# Effects of mutations in a minibinder against a Clostridiaceae sigma-70 family sigma factor

The target was a sigma-70 family RNA polymerase sigma factor from Clostridiaceae; the sequence used may be one domain of it. The binder was an 88-residue minibinder.

Target sequence: MKEKVKNNVTKEERRQMKQKLFRWGRTVDFCRNKQREIEKLQMIIKNYLMLEKNVPFLGKKDADCFIEAKQLYEMEVNKMEEYICKEMKQYSEMERYIEQLNYDEQMFLKLRYQKGHQYDYIALNTHKSRAKCFRDHDLILDKLILICRKQKAVA

Starting binder sequence, the first baseline: MSEEEYEEYEKIQDIFFDVLDVLFKLIIFVLEIIKEMGGKDGKLKKILKKLYRALEKLQKIFFKMRSKYTKKHYKEYKEEFEDEEEED

Structure prediction before any mutation:
């Protein structure tokens, strides 16, 4: 009774892997944009530090509001740095799984998830039918799921 | 949220940073004038307080905007998953 069960990969596992691949395909650009935002936030923090040099000419209440406002930007930078670190760790883990695939499989994932191409475009550029691209995608997902299972079993 | 909405969000954020940069430069300029006048100009101090209130308002808008953007970015991919069940 095994005709529909290939390696016991479920539809939910495939859906979750697609979500991970979607994040993988966007992680580098997302983190690069967040780093640019951090640089701009650090400029705001620097401006608040310059205003702090002028505290003797400010009312005490206004000076306290300055410090509080600066701290909110500092907290935002810390949150973004932690988020970048988390995203890059997940990206690196997915990279290790993808590197175990052959060249054609890796190229398919790059076209689908990094470049964001639809199956019609991928089919044209890889000289495959659209139906073949759907089947190849499922096979790639199943391979990644099995790789992920093996890595978790060893840990 | 569409990719077009995300691009508008990033443009609005860039405008926010530009406006804030100008506002800081203006505040520093007014502070330097007040300092040179020995801290006795009440009209410039009133202007300075209005500029501080503008900083507070911009900060509130900024963090509210960022909360929306962060929460929505990853949800839109789920709609693409539903294409996988159709095959010709």
């Amino acid at each position: 009774m095994k005709e529909k069960v290939k390696n016991n990969v479920t539809k939910e596992e495939r859906r979750q892997m697609k979500q991970k691949l979607f994040r993988w395909g966007r992680t580098v650009d997302f983190c690069r944009n967040k780093q640019r935002e951090i640089e701009k936030l650090q400029m705001i923090i620097k401006n608040y530090l310059m205003l702090e040099k002028n505290v003797p000419f400010l009312g005490k209440k206004d000076a306290d509001c300055f410090i509080e406002a600066k701290q909110l930007y500092e907290m935002e930078v810390n949150k973004m740095e932690e988020y970048i670190c988390k995203e890059m760790k997940q990206y690196s883990e997915m990279e290790r799984y993808i590197e175990q695939l052959n060249y054609d499989e890796q190229m398919f994932l790059k076209l689908r998830y990094q470049k964001g191409h639809q199956y019609d475009y991928i089919a044209l550029n890889t000289h495959k039918s659209r139906a073949k691209c759907f089947r190849d995608h499922d096979l790639i997902l199943d391979k990644l799921i099995l790789i992920c299972r093996k890595q978790k079993a060893v840990a | 949220m569409s990719e077009e909405e995300y691009e508008e969000y990033e443009k609005i954020q860039d405008i926010f940073f530009d406006v804030l940069d100008v506002l800081f430069k203006l505040i520093i300029f007014v502070l330097e004038i007040i300092k040179e006048m020995g801290g006795k100009d009440g009209k410039l101090k009133k202007i300075l307080k209005k500029l501080y209130r503008a900083l507070e308002k911009l900060q509130k808008i900024f963090f509210k905007m960022r909360s929306k953007y962060t929460k929505k970015h990853y949800k839109e991919y789920k709609e693409e998953f539903e294409d996988e069940e159709e095959e010709d």

Every structure and every statement about binding below comes from computational prediction; nothing was measured.

## 1. F16L and F24Y

Carrying F16L and F24Y together, the design was a poorer predicted binder than the baseline, which stayed unchanged. Both positions lie on the binder's first helix. Phe24 had been packed among the target's Ile44, Asn47, Tyr48 and Leu51. Tyr24 kept Asn47 and Leu51 and added a hydrogen bond to the backbone of Asn47, but lost Ile44 and Tyr48. Phe16 had only marginal contact with the target, and Leu16 had no lasting one. The whole binder also shifted in its predicted pose. A polar hydroxyl may have suited this largely nonpolar site less well, although the two mutations were not separated.

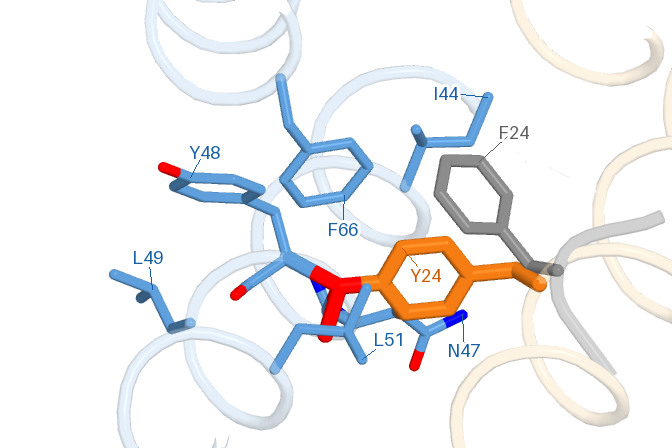
Close-up of F24Y near the target's Ile44, Asn47, Tyr48 and Leu51, with the old side chain in gray, the new one in orange and the target's residues in blue. The close-ups each come from a single predicted structure, whose polar contacts are dashed; the discussion ignores those that don't recur across predictions.

## 2. F17A and L55F

The design with F17A and L55F was a far poorer predicted binder, and neither mutation was kept. Phe17, on the first helix, had covered the target's Lys40, Leu41 and Ile44; Ala17 touched only Lys40. On the second helix, residue 55 rested against the target's Tyr48 both as leucine and as phenylalanine. The pose moved, and contacts from the binder's Ile27, Leu31 and Tyr52 to the target's Leu51, Asn54 and Leu58 disappeared. Losing a large nonpolar side chain at position 17 is a plausible cause, but L55F may have contributed.

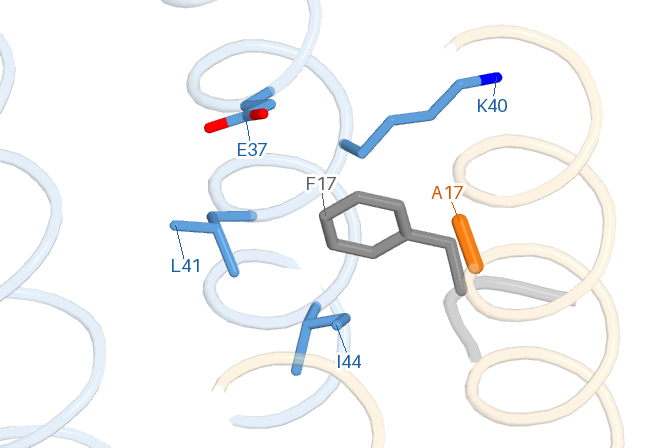
Close-up of F17A with the target's Glu37, Lys40, Leu41 and Ile44.

## 3. Y52F and Y77F

Together, Y52F and Y77F gave a better predicted binder than the baseline, and both were carried forward. The two residues sit on the second helix. Tyr52 had met the target's Leu58, Asp62 and Phe66; Phe52 kept the two nonpolar partners and let go of Asp62. Tyr77 had touched only the target's Phe22, whereas Phe77 lay against Arg23, Arg26, Thr27, Phe30 and Glu87, and its backbone hydrogen-bonded to Arg26. Removing two hydroxyl groups probably favored burial against nonpolar parts of the target, but the share owed to each mutation is unknown.

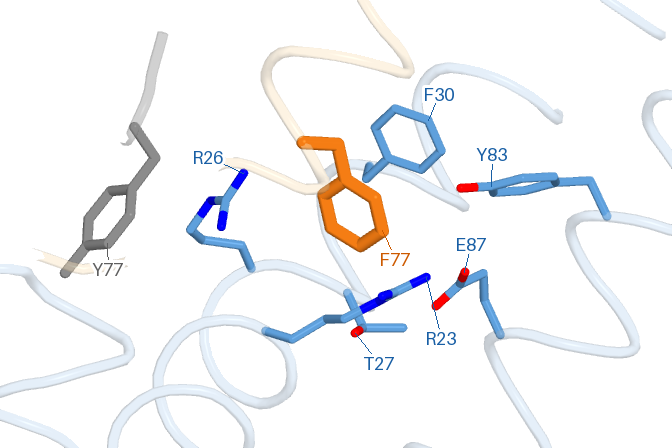
Close-up of Y77F with the target's Arg23, Arg26, Thr27, Phe30, Tyr83 and Glu87, the old binder laid onto the new pose.

## 4. I28K

I28K left the design about level with the baseline as a predicted binder, so Ile28 was retained. This first-helix isoleucine had been in contact with the target's Met50. Lys28 gave that up and formed a hydrogen bond to the target's Asn47 instead. One polar contact replacing one nonpolar contact may account for the even result. Elsewhere, the backbone hydrogen bonds from the binder's Glu76 and Phe77 to the target's Arg26 were lost, without a visible penalty.

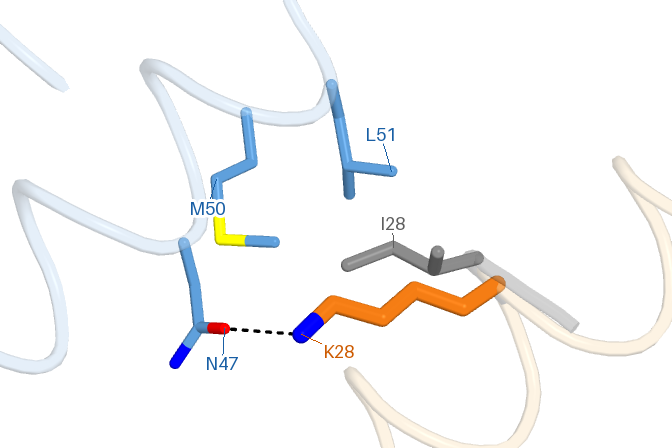
Close-up of I28K with the target's Asn47, Met50 and Leu51.

## 5. H73S and E85I

With H73S and E85I, predicted binding was essentially unchanged, and the baseline stood. His73, on the second helix, had packed against the target's Phe30 and Lys34 and hydrogen-bonded to Lys34. The smaller Ser73 preserved only the hydrogen bond. In the C-terminal tail, the backbone of Glu85 had hydrogen-bonded to the target's Arg130, while Ile85 made no lasting contact. Several neighboring tail contacts also vanished, including those to the target's Tyr113, Gln118 and Tyr119. The retained hydrogen bond at position 73 may have softened the loss, though the pair cannot be untangled.

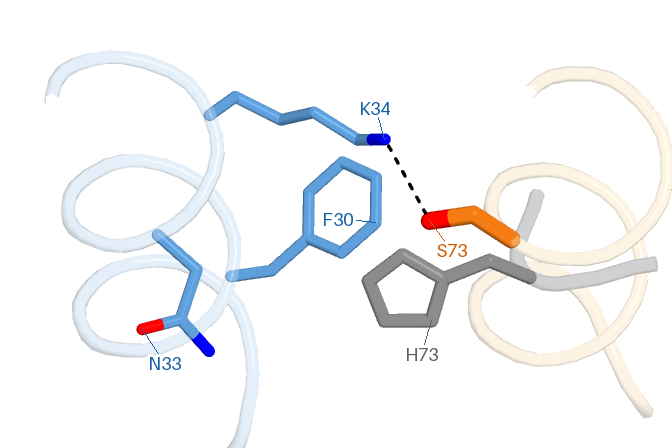
Close-up of H73S with the target's Phe30, Asn33 and Lys34.

## 6. E86K

The E86K design was neither better nor poorer as a predicted binder, and the mutation was not adopted. Glu86 lies in the C-terminal tail, where it had touched the target's Ala131 and Phe134. Lys86 kept Phe134 and lost Ala131. Neither side chain formed a charge pair with the target, which may be why reversing the charge mattered so little here.

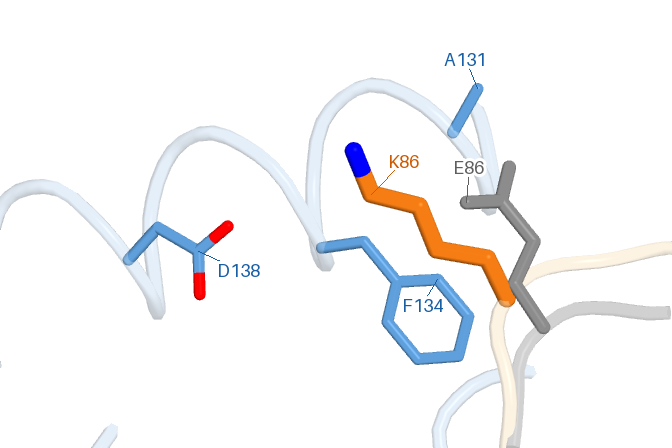
Close-up of E86K with the target's Ala131, Phe134 and Asp138.

## 7. Q13D and E80Y

Q13D combined with E80Y produced a far poorer predicted binder, and the baseline was kept. Gln13, on the first helix, had only a marginal contact with the target's Glu37, and Asp13 had no steady one. Glu80, at the start of the tail, had formed a salt bridge with the target's Arg15. Tyr80 instead packed against Arg26 and hydrogen-bonded to it. The pose shifted, and the binder's Ile28, Gln59 and Arg66 lost contacts with the target's Met50, Ala69 and Glu76. Removing a negative charge from a site facing arginines is a likely contributor, but Q13D was not tested apart from it.

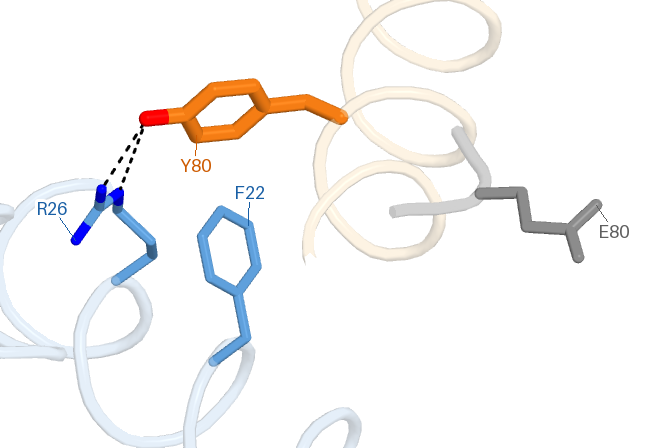
Close-up of E80Y with the target's Phe22 and Arg26, the old binder laid onto the new pose.

## 8. D14E and E84A

The design bearing D14E and E84A matched the baseline in predicted binding, and neither mutation was taken up. On the first helix, aspartate and glutamate at position 14 both formed a salt bridge with the target's Lys40. In the tail, Glu84 had packed on Gln118 and Tyr119, hydrogen-bonded to the backbone of Tyr119 and paired with Arg130. Ala84 made none of these contacts. The binder's Glu85 then took up a salt bridge with the target's Arg112 and contacts with Gln118 and Tyr119, so one tail acid may have stood in for another.

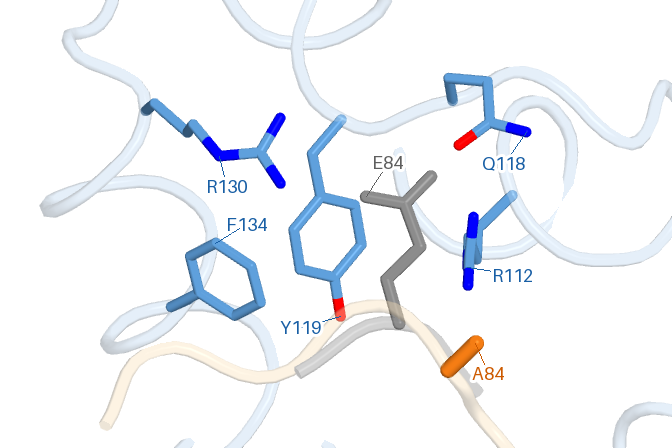
Close-up of E84A with the target's Arg112, Gln118, Tyr119, Arg130 and Phe134.

## 9. F77W and K78D

Introducing F77W and K78D resulted in a design about equal to the baseline as a predicted binder; Phe77 and Lys78 remained. Trp77 kept every side-chain partner of Phe77 on the target and added Tyr83 and a hydrogen bond to Glu87. Its backbone hydrogen bond moved from Arg26 to Arg23. Next to it on the second helix, Lys78 had sat near the like-charged Arg23 and against Tyr83. Asp78 formed a salt bridge with Arg23 but came close to the target's negative Glu87. That mixed electrostatic setting may have limited any gain, though the contacts alone do not settle it.

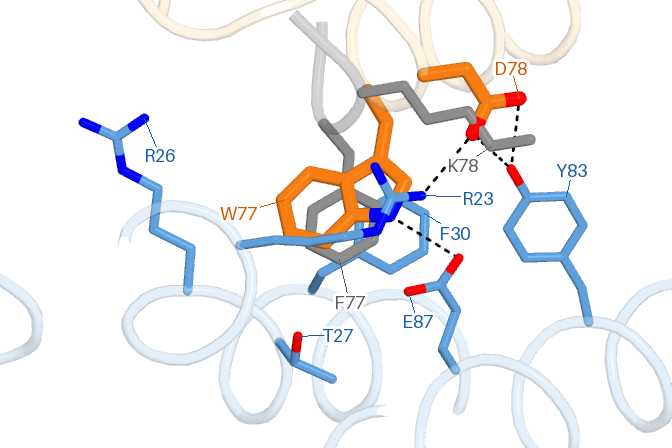
Close-up of F77W and K78D with the target's Arg23, Arg26, Thr27, Phe30, Tyr83 and Glu87.

## 10. D21N, I28K and E56L

The combination of D21N, I28K and E56L was a better predicted binder than the baseline, and all three mutations were carried forward. Glu56, on the second helix, had no steady partner, whereas Leu56 packed against the target's Tyr48, Cys65 and Phe66. On the first helix, residue 21 stayed marginal, its slight contact passing from Asn47 to Ile44. Lys28 now lay along the target's Leu51. A nonpolar side chain at position 56 plausibly suited its nonpolar surroundings. I28K had made no difference alone, but D21N and E56L were not separated.

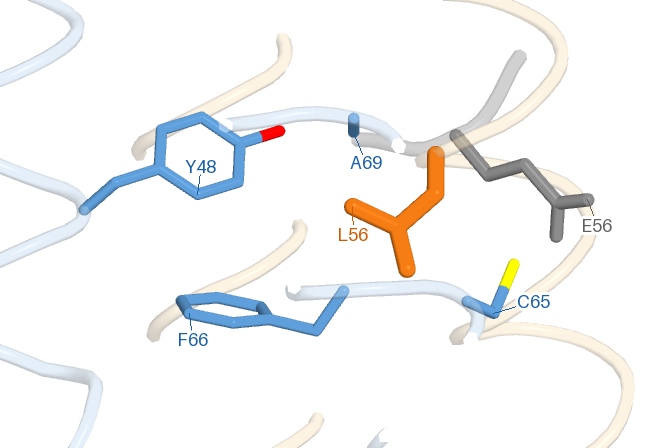
Close-up of E56L with the target's Tyr48, Cys65, Phe66 and Ala69.

## 11. F77W and E85A

Against the new baseline, F77W with E85A made a poorer predicted binder, so both were dropped. Phe77 had been touching the target's Arg26 and Phe30. Trp77 reached those two plus Arg23, Thr27 and Glu87, with a hydrogen bond to Glu87. Glu85 had formed a salt bridge with the target's Lys18; Ala85 only packed against Arg15, Lys18 and Gln19. The pose shifted, and the first helix lost contacts from Tyr9 and Phe17 to the target's Glu37. The richer contacts of Trp77 do not explain the decline, and the loss of the tail's charge pair is only one possible factor.

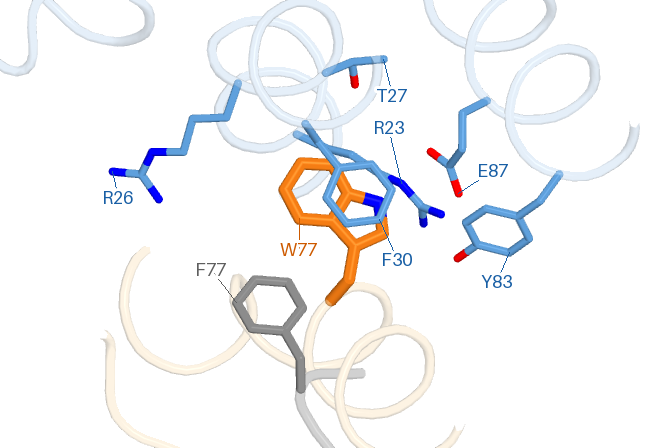
Close-up of F77W with the target's Arg23, Arg26, Thr27, Phe30, Tyr83 and Glu87, the old binder laid onto the new pose.

## 12. Y74I

Y74I did not noticeably alter predicted binding, and the baseline was left as it was. Tyr74, on the second helix, had packed against the target's Phe30 and Tyr83; Ile74 held on to Tyr83 alone. Because isoleucine is also nonpolar, it may have preserved enough of the contact. The binder's Tyr6 meanwhile gained hydrogen bonds to the target's Asn33 backbone and Glu37, as Tyr9 lost its own to Glu37.

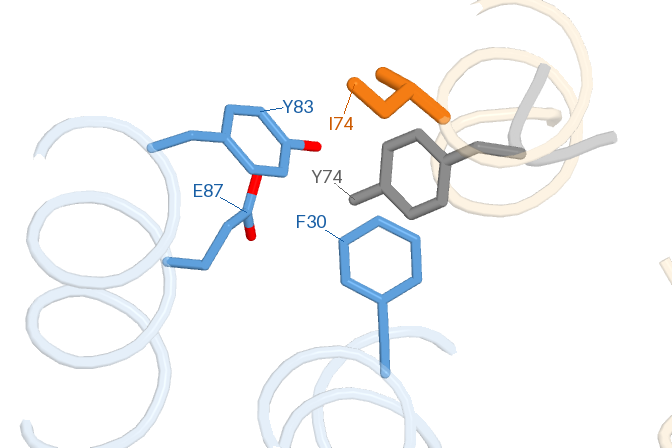
Close-up of Y74I with the target's Phe30, Tyr83 and Glu87.

## 13. F81L

Replacing the tail's Phe81 through F81L yielded a predicted binder on a par with the baseline, and phenylalanine was retained. Phe81 had packed against the target's Lys18, Phe22 and Tyr113. The smaller Leu81 kept only a fleeting contact with Phe22. Despite the visible loss, the prediction hardly responded, which suggests that this aromatic side chain contributed little.

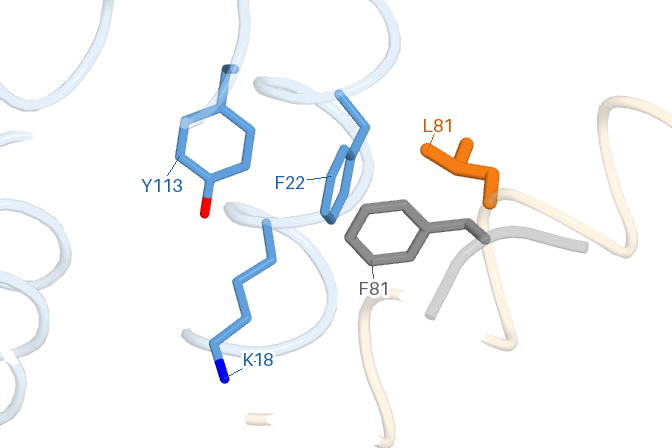
Close-up of F81L with the target's Lys18, Phe22 and Tyr113.

## 14. K35E, S67R and F77W

The triple change K35E, S67R and F77W was a poorer predicted binder, and none of it was kept. On the first helix, Lys35 had hydrogen-bonded to the target's Asn54 and packed against Phe57; Glu35 retained only the hydrogen bond. On the second helix, Ser67 had brushed the target's Glu76, while Arg67 found no steady partner. Trp77 again touched more of the target than Phe77, adding Arg23 and Thr27. The pose shifted, and Tyr9 and Phe17 lost the target's Glu37. The contacts do not show which mutation was responsible.

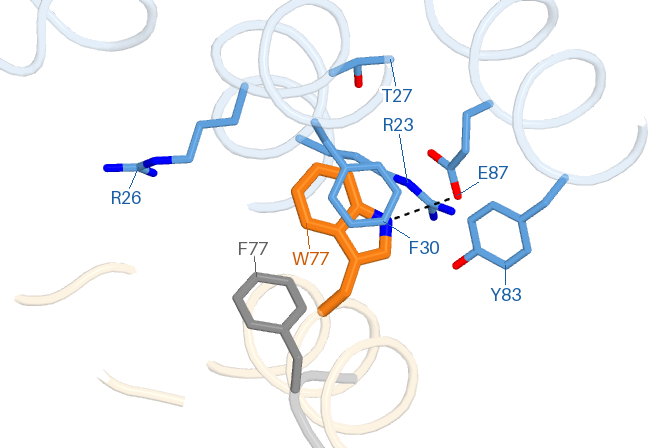
Close-up of F77W with the target's Arg23, Arg26, Thr27, Phe30, Tyr83 and Glu87, the old binder laid onto the new pose.

## 15. E10Q

E10Q gave a design indistinguishable from the baseline in predicted binding, and Glu10 stayed. This first-helix residue had only loose contact with the target's Asn33 and Arg36. Gln10 packed against Asn33 and hydrogen-bonded to Arg36. The new hydrogen bond may have been offset by the loss of a negative charge near an arginine.

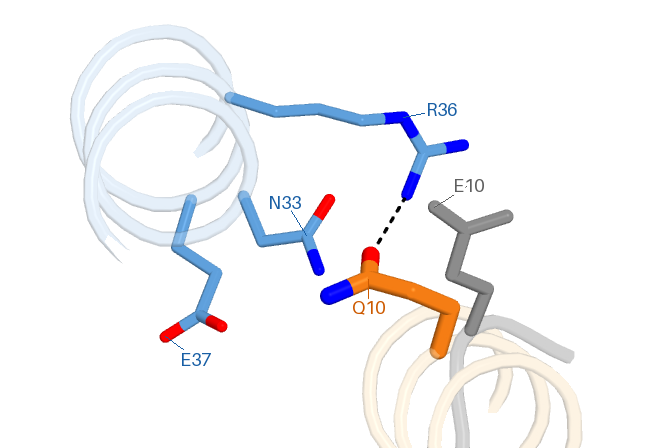
Close-up of E10Q with the target's Asn33, Arg36 and Glu37.

## 16. I34L

As a single mutation, I34L made a better predicted binder than the baseline and was carried forward. Ile34, near the end of the first helix, had touched the target's Leu58; Leu34 packed against both Phe57 and Leu58. Leucine is no larger than isoleucine, so its different shape probably allowed the wider nonpolar contact. Elsewhere, the binder's Tyr6 and Ile27 gained contacts with the target's Phe30 and Phe66, while Phe17 lost Glu37.

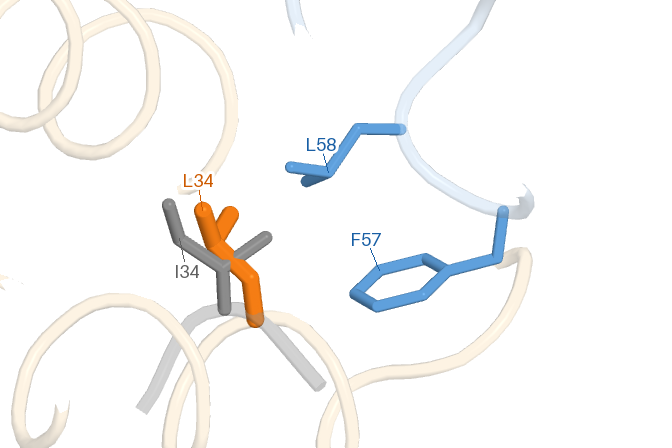
Close-up of I34L with the target's Phe57 and Leu58.

## 17. E82K

E82K turned the design into a poorer predicted binder, and Glu82 was retained. This tail residue had packed against the target's Phe22, and Lys82 made no steady contact. New hydrogen bonds from the binder's Tyr6 and Asn21 did not compensate. A positive charge was probably unwelcome in a tail that lies near the target's Arg15, Lys18 and Arg26.

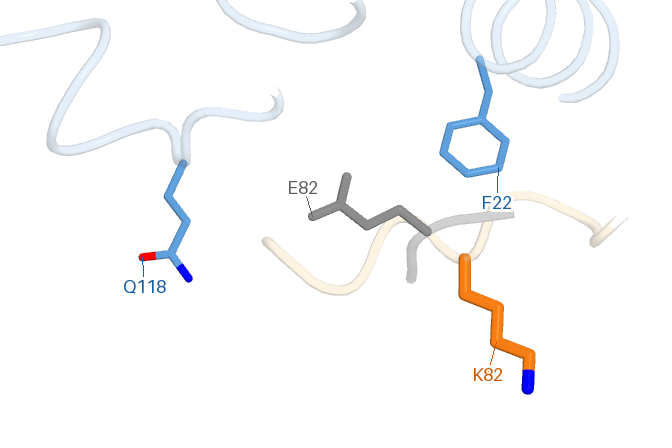
Close-up of E82K with the target's Phe22 and Gln118.

## Final design

The best design overall was the one completed by I34L. It carried Y52F, Y77F, D21N, I28K, E56L and I34L, and was a far better predicted binder than the starting design, with a confidently predicted interface.

Final binder sequence: MSEEEYEEYEKIQDIFFDVLNVLFKLIKFVLEILKEMGGKDGKLKKILKKLFRALLKLQKIFFKMRSKYTKKHYKEFKEEFEDEEEED

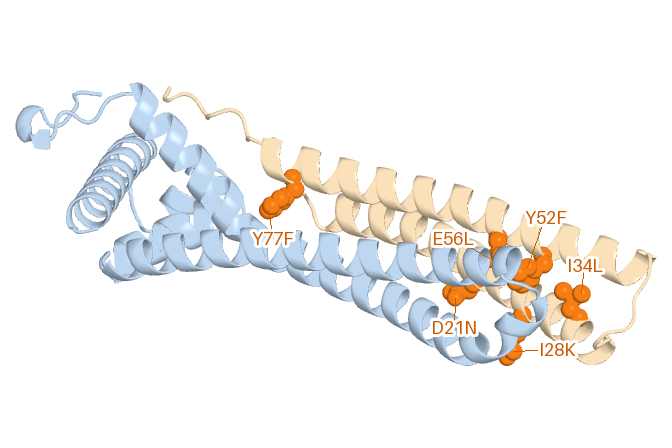
The whole final complex, with the target in pale blue, the binder in pale orange and the side chains that differ from the start as orange spheres.

## What this target wants from a binder

The predictions favor a nonpolar face on the first helix. Binder positions 17, 20, 24, 27, 31 and 34 face a target surface that includes Leu41, Ile44, Leu51, Phe57 and Leu58. Leucine at 34 has the clearest support, because it was tested alone. Large aromatics at 17 and 24 are the cautious choice, since F17A and F24Y appeared only in poorer designs, each beside another mutation.

On the second helix, the predictions favor phenylalanine at 52 and 77 and leucine at 56, near the target's Leu58, Phe66, Cys65 and Phe30. These gains came from combined mutations, so their individual shares remain open. Tryptophan at 77 made more contacts but never accompanied a better design.

Charge should complement the target. An acid at 14 pairs with Lys40, and Arg66 pairs with Glu37 and Glu76. In the tail, acidic residues suit a surface containing Arg15, Lys18, Arg26 and Arg130. Lysine at 82 is best avoided, and replacing Glu80 looks risky, although E80Y was tested only alongside Q13D. Not every tail acid matters equally: E86K changed little.

Positions 10, 28, 74 and 81 tolerated the single substitutions tried, so they offer room for other needs. Contact counts alone are a poor guide here: the predictions favor nonpolar side chains where the target is nonpolar, and negative charge where it is positive.